# Side-chain swaps in a minibinder against HPr

Target, the phosphocarrier protein HPr from Eubacteriales: MQETFEFVVSNPMGLHANIADQLARTASLYQSDFTLNYDGRTVNLKSVMGVISLGVPQKARLSIVVSGDDAKAGIAALTKKIQELAL

Starting binder, 86 residues: MSVAERVRAALRRVRSVLERAVEEANSGAETLREMARELKENAAWLRRFMESVADEIDEETRGHLAGRLHSLEYAHRLIKREAAEQ

Backbone model:
């Protein structure tokens, strides 16, 4: 199963370390692979270091590809976390 | 250089440092200790840069720089811990 989610970052500090950590922790609850795509670059969303190295700013358009047997549940949880963080 | 050009240069510098930290994360202790020092030095440099331009940038730019500073500090703590575990 493969699911894709796109969003625009509204957080003034972008995907900084605290945000990246929360997203990685959420993604790590699922067996699926989570790939974050930004500006032609890809990283494992479960890797905080990978995510922060992208330097994702406010207003950036991102896509996240989730692949695995629990991908649908994973996307749902990630979407909820993004809303909770007001990201 | 204009403030905008200086900000873009600072962001490129920080991205480069963080990308190298990712590439070196599985290295031996000596390499990790050097990376940790570089991350700490770049965090200090970025903090001073932000202070120097504080009255010349908007809130959006300040937010982006603050986010990168936070990320450098996080990476420093993580790499330092990995080095100590070698």
């Amino acid at each position: 199963m493969q699911e894709t989610f796109e969003f625009v970052v509204s957080n003034p500090m972008g995907l900084h370390a605290n945000i990246a950590d929360q997203l990685a922790r959420t993604a790590s609850l699922y067996q699926s692979d989570f790939t974050l795509n930004y500006d032609g670059r890809t990283v494992n969303l479960k890797s905080v270091m990978g995510v922060i190295s992208l330097g994702v700013p406010q207003k950036a358009r991102l896509s996240i590809v989730v692949s695995g047997d629990d991908a649908k549940a994973g996307i749902a949880a990630l979407t909820k976390k993004i809303q909770e963080l007001a990201l | 250089m204009s403030v905008a050009e200086r900000v873009r240069a600072a962001l490129r510098r920080v991205r480069s440092v963080l990308e190298r930290a990712v590439e070196e994360a599985n290295s031996g202790a000596e390499t990790l200790r050097e990376m940790a020092r570089e991350l700490k030095e770049n965090a200090a440099w970025l903090r001073r840069f932000m202070e120097s331009v504080a009255d010349e940038i908007d809130e959006e730019t300040r937010g982006h720089l603050a986010g990168r500073l936070h990320s450098l500090e996080y990476a420093h703590r993580l790499i330092k811990r990995e080095a100590a575990e070698q």

The site on HPr includes helical residues Ala17 and Val48 to Leu54, the loop around Met13 and His16, the loop from Gly55 to Gln58, and strand residues Arg41 and Lys59. The binder meets it with its first and third helices. Each step swaps one or two binder residues in the parent, the best design so far. All structures and binding effects are computed by a model, and none is measured.

## 1. Gly67→Gln

Gly67→Gln, in helix 3, leaves the score essentially unchanged. Glycine only grazes target Met13 and His16, whereas glutamine hydrogen-bonds to the backbone of Met13 and Val56 and rests against His16 and Gly55. Losses elsewhere may offset this, including the salt bridge from binder Glu60 to target Lys59. The parent is kept.

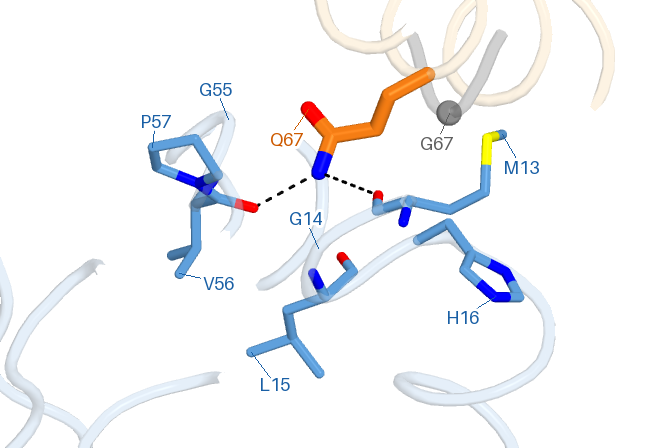
Gly67→Gln near Met13, His16 and Val56, with the old side chain in gray, the new one in orange and target residues in blue. Dashes in these pictures mark polar contacts in a single prediction; the text counts only contacts that most of the models share.

## 2. Arg15→Gln

The predicted effect of Arg15→Gln, in helix 1, is neutral. The swap removes a positive charge beside target Arg41 and adds a hydrogen bond to the backbone of Ser53. Binder Leu18 loses contact with target Ile52, however, which may cancel any benefit. Arg15 stays.

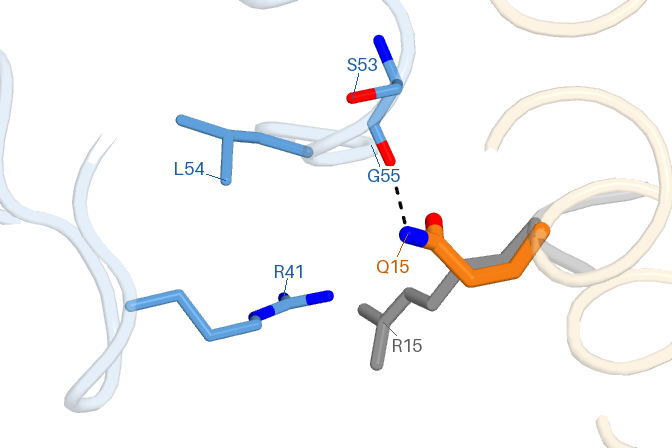
Arg15→Gln beside target Arg41 and Ser53.

## 3. His64→Asn

His64→Asn, in helix 3, is far superior by the score. Both residues lie against target Pro57, but asparagine also hydrogen-bonds to the backbone of Gln58. Binder Glu60 gains packing and a backbone hydrogen bond with Gln58, and binder Arg68 bonds to the backbone of Gly55. The smaller amide appears to let the helix settle against this loop. This design becomes the parent.

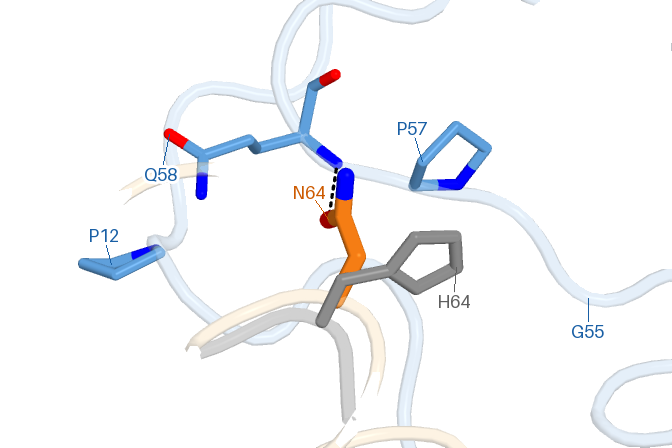
His64→Asn beside target Pro57 and Gln58.

## 4. Arg15→Asn and Glu60→Tyr

Together, Arg15→Asn and Glu60→Tyr score level with the parent. Asn15 only brushes target Gly55. Tyr60, in helix 3, gives up the salt bridge but still lies against target Gln58 and Lys59, and bonds to the Gln58 backbone. Binder Asn64 loses its own bond there, so the loop can apparently be held in more than one way. Neither swap is kept.

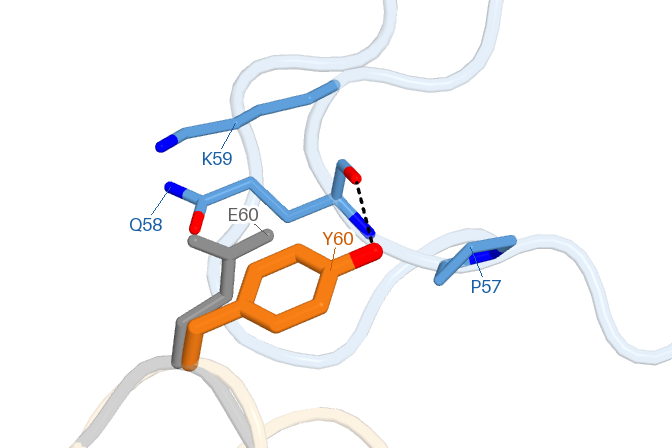
Glu60→Tyr beside target Gln58 and Lys59.

## 5. Ser71→Ala

Ser71→Ala, in helix 3, has a negative predicted effect. Alanine still touches target Ile52, but binder Leu18 loses that residue and binder Glu60 loses Gln58. Removing the hydroxyl may shift how the helix sits, although the local contacts do not show why. Ser71 is retained.

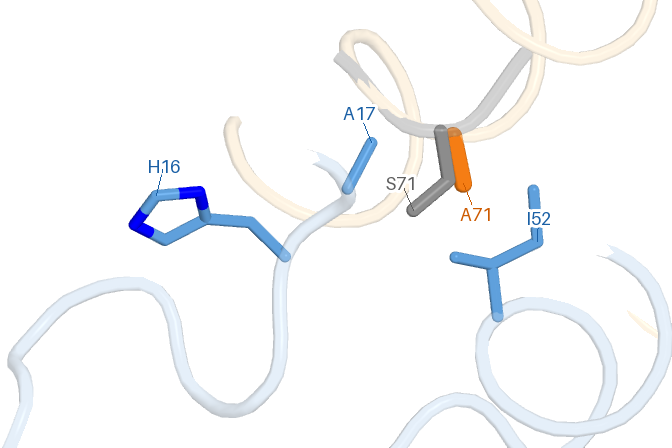
Ser71→Ala near target His16, Ala17 and Ile52.

## 6. Leu78→Phe

With Leu78→Phe, in helix 3, the design is superior by the score. Both side chains contact target Met49, and binder Ile79 now joins them. Aromatic rings pair well with methionine's polarizable sulfur, and the broader ring probably covers this side chain better. Phe78 is carried forward.

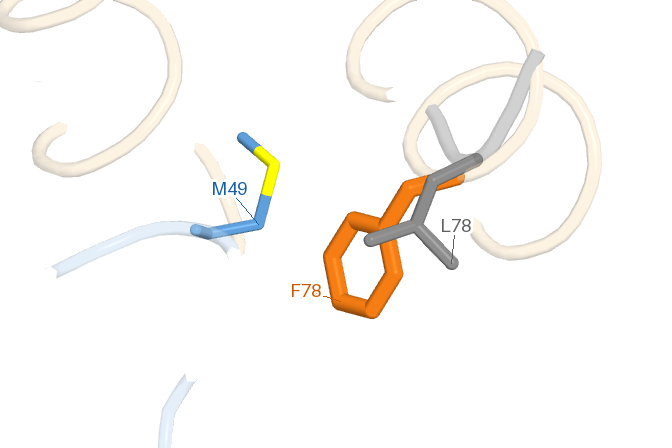
Leu78→Phe against target Met49.

## 7. Glu60→Asp and Ala75→Phe

The pair Glu60→Asp and Ala75→Phe is far inferior by the score. The model cannot place this binder reliably, so the new contacts are unknown. Aspartate shortens the reach toward target Gln58 and Lys59, and phenylalanine may not fit where alanine meets target Met49. Either could be responsible, and both are dropped.

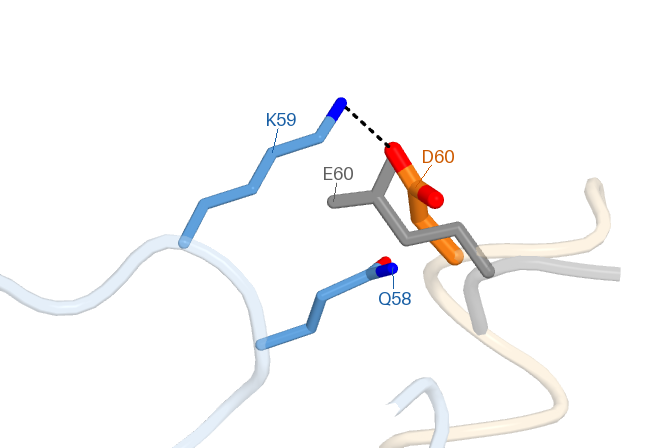
Glu60→Asp with target Gln58 and Lys59.

## 8. Arg15→Gln

Applied to the present parent, Arg15→Gln has a negative predicted effect. Glutamine again bonds to the backbone of target Ser53, but binder Glu60 loses its hold on target Gln58. The parent in step 2 had no such contact to lose, which may explain the different outcome. Arg15 remains.

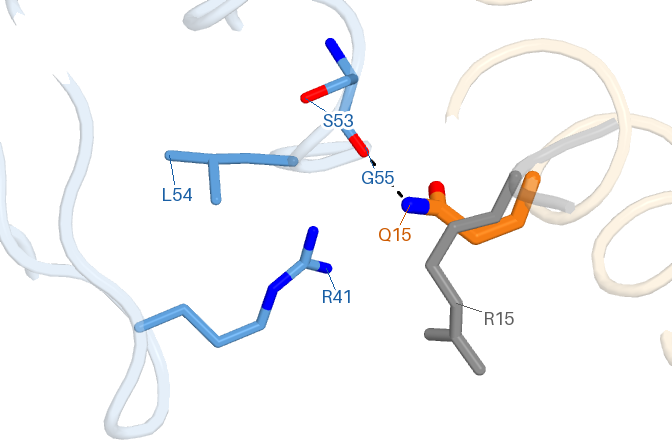
Arg15→Gln near target Arg41, Ser53 and Gly55.

## 9. Ile79→Leu

Ile79→Leu, in helix 3, makes no appreciable difference to the score. Leucine lacks isoleucine's steady contact with target Met49, while binder Arg15 gains packing against target Arg41. Position 79 seems peripheral to the methionine patch. The parent stands.

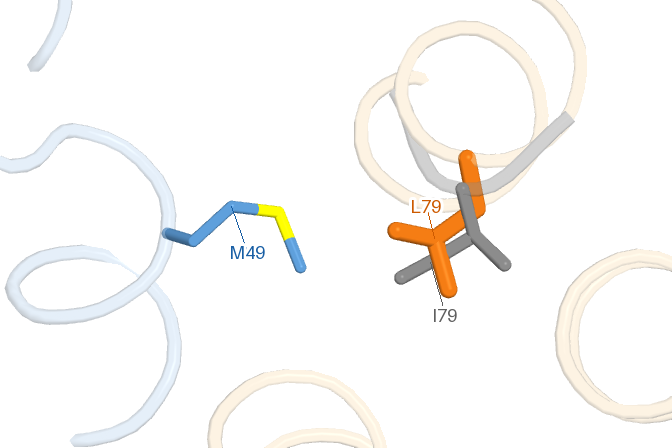
Ile79→Leu near target Met49.

## 10. Arg15→Tyr and Leu18→Trp

The predicted effect of Arg15→Tyr with Leu18→Trp is strongly negative, and no dependable binding arrangement emerges. In the parent, binder Leu18 fits against target Ile52 and Ser53, with Arg15 near target Arg41. Two large rings on helix 1 may crowd this surface, but their effects cannot be separated. Both are discarded.

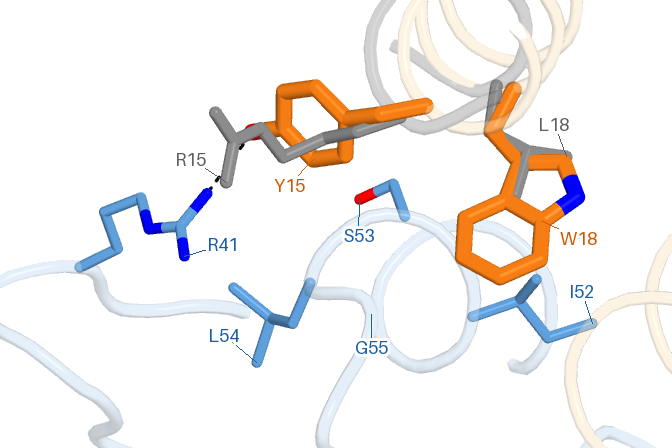
Arg15→Tyr and Leu18→Trp with target Arg41, Ile52 and Ser53.

## 11. Glu60→Lys

Glu60→Lys is inferior by the score. Lysine puts a positive charge where glutamate paired with target Lys59, and it hardly reaches Gln58. Binder Asn64 also loses target Pro57 and Gln58. Since the design with Tyr60 held level without a salt bridge, repulsion and release of the loop are likelier causes than the missing ion pair alone. Glu60 stays.

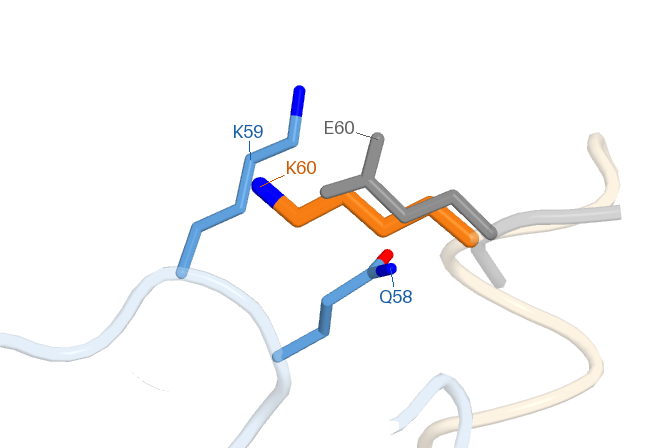
Glu60→Lys beside target Gln58 and Lys59.

## 12. Arg68→Tyr and Phe78→Tyr

Combining Arg68→Tyr and Phe78→Tyr, both in helix 3, gives a far inferior score. Tyr68 touches target Gly55 without arginine's backbone hydrogen bond, and Tyr78 keeps the contact with target Met49. Binder Leu18 loses target Ile52 and binder Glu60 loses target Gln58, suggesting a wider disturbance that this step cannot assign to either swap. The parent is kept.

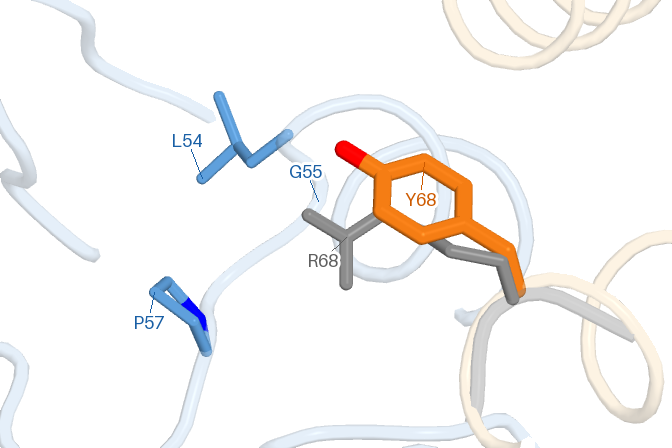
Arg68→Tyr near target Leu54, Gly55 and Pro57.

## 13. Ala25→Leu and His70→Asn

Ala25→Leu with His70→Asn has a positive predicted effect. Leu25, in the loop after helix 1, reaches target Met49, where alanine made no lasting contact. Asn70, in helix 3, preserves histidine's packing against target Met13 and His16 and adds a hydrogen bond to the backbone of Ala17. Either addition could help, and both enter the new parent.

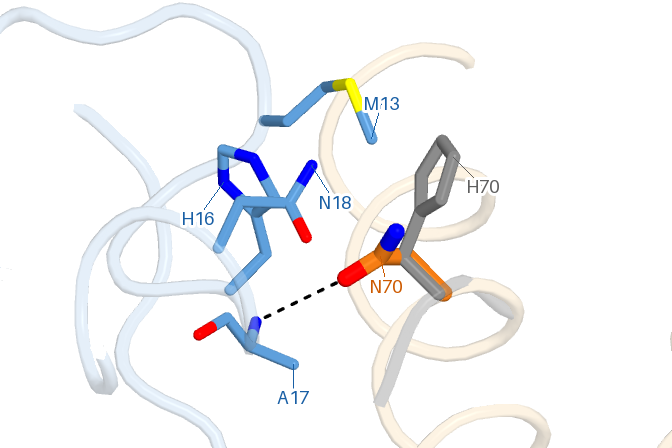
His70→Asn among target Met13, His16 and Ala17.

## 14. Leu25→Arg

The score is about the same after Leu25→Arg. Arginine makes no steady contact with the target, so the packing against Met49 disappears at no evident cost. This hints that Asn70 supplied more of the preceding gain. Leu25 is retained.

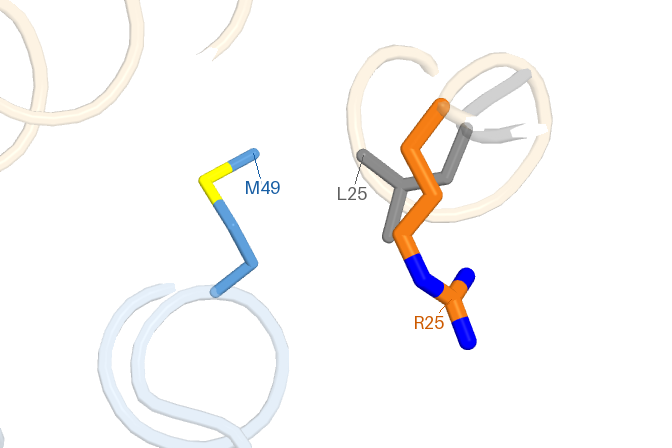
Leu25→Arg near target Met49.

## 15. Phe78→Tyr

On its own, Phe78→Tyr has a neutral predicted effect. The ring still lies against target Met49, and the added hydroxyl seems to be tolerated. That points toward Tyr68 as the problem in step 12, although the parent has changed since then. Phe78 stays.

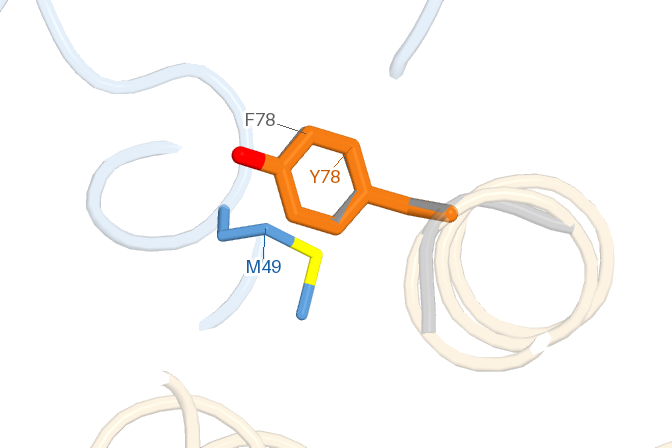
Phe78→Tyr against target Met49.

## 16. Asn64→Arg and Asn70→Gly

Asn64→Arg with Asn70→Gly is far inferior by the score. Arg64 keeps contact with target Pro57 but not the bond to Gln58. Gly70 loses target Met13 and His16 and merely skims Ala17, while binder Glu60 loses packing against target Gln58 and Lys59. Removing both amides probably loosens helix 3 at two points, and glycine may also destabilize it. Both asparagines are kept.

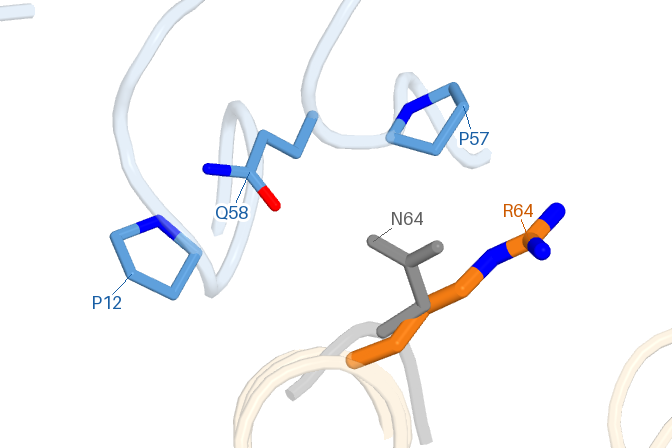
Asn64→Arg beside target Pro12, Pro57 and Gln58.

## 17. Arg68→Met

Arg68→Met scores on a par with the parent. Methionine lies against target Gly55 but cannot form arginine's bond to its backbone. New contacts may compensate: binder Ser71 bonds to the backbone of target Ala17, and binder Arg15 meets target Leu54. A long, flexible side chain appears sufficient here, but the parent is unchanged.

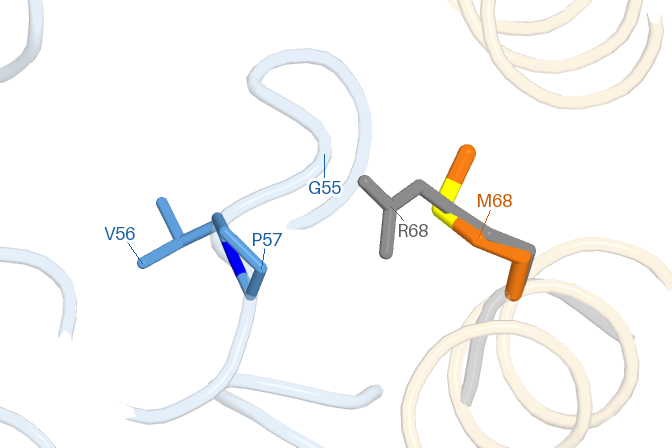
Arg68→Met beside target Gly55, Val56 and Pro57.

## 18. Leu25→Glu

The predicted effect of Leu25→Glu is negligible. Glutamate makes only glancing contact with target Met49. With either charge tolerated in place of leucine, position 25 seems to contribute little. The swap is not adopted.

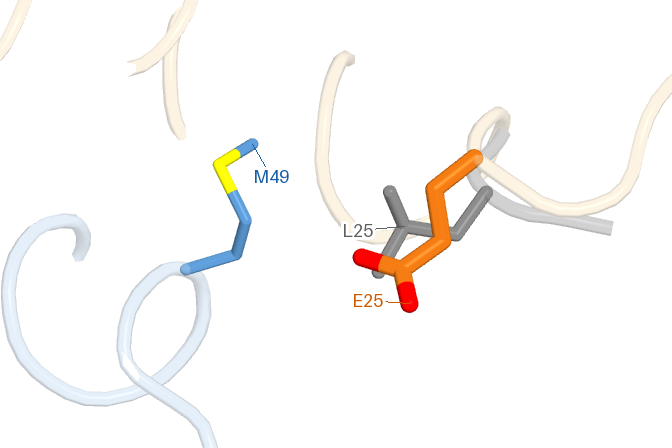
Leu25→Glu near target Met49.

## 19. Arg68→Phe and Phe78→Leu

Arg68→Phe with Phe78→Leu is inferior by the score. Phe68 touches target Gly55 without a hydrogen bond, although binder Ser71 gains one to the backbone of target Ala17. Leu78 still meets target Met49, but binder Ile79 no longer does. Undoing step 6 could explain the decline, and the ring at 68 may add to it. Both swaps are dropped.

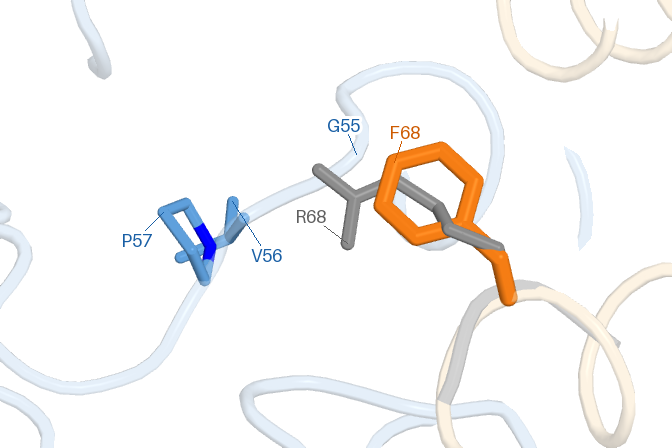
Arg68→Phe beside target Gly55, Val56 and Pro57.

## The best design

The best design is the one from step 13, carrying Ala25→Leu, His64→Asn, His70→Asn and Leu78→Phe. It is far superior to the start by the score, and its interface is predicted with confidence.

Final binder: MSVAERVRAALRRVRSVLERAVEELNSGAETLREMARELKENAAWLRRFMESVADEIDEETRGNLAGRLNSLEYAHRFIKREAAEQ

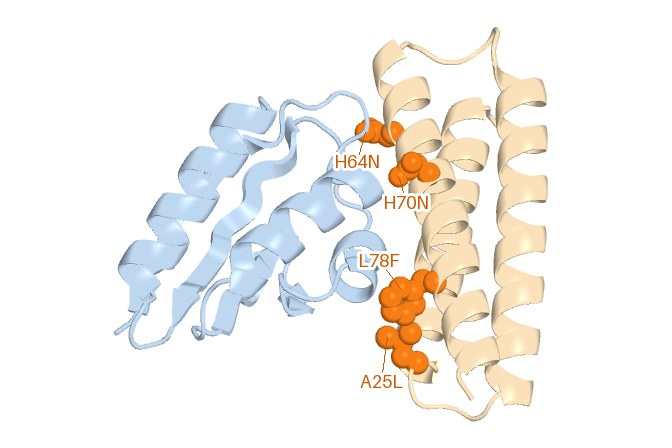
The whole final complex, with the target in pale blue, the binder in pale orange and the side chains that differ from the start as orange spheres.

## What the predictions favor against HPr

The predictions favor short amides on helix 3 that can reach the target's backbone. Binder Asn64, beside target Pro57 and Gln58, gives the largest gain from a single swap. Binder Asn70 at target Ala17 probably helps too, though it is never introduced alone. Position 60 needs a side chain that stays against target Gln58, as glutamate does, and several inferior designs lose that contact. Extra hydrogen bonds are not enough in themselves, as Gln15 and Gln67 illustrate.

Around target Met49, the model prefers an aromatic ring at binder position 78, either phenylalanine or tyrosine. Binder Val22, Tyr74 and Ala75 complete this hydrophobic patch, while positions 25 and 79 tolerate the swaps tried. Binder Leu18 and Ser71 cover target Ile52, and binder Glu19 pairs with target Arg41. At position 68, flexible arginine and methionine both suit target Gly55.

The predictions argue against lysine at binder position 60, alanine at 71 and, once target Gln58 is engaged, glutamine at 15. Large rings at 15, 18, 68 and 75 also warrant caution, although that evidence comes only from paired swaps.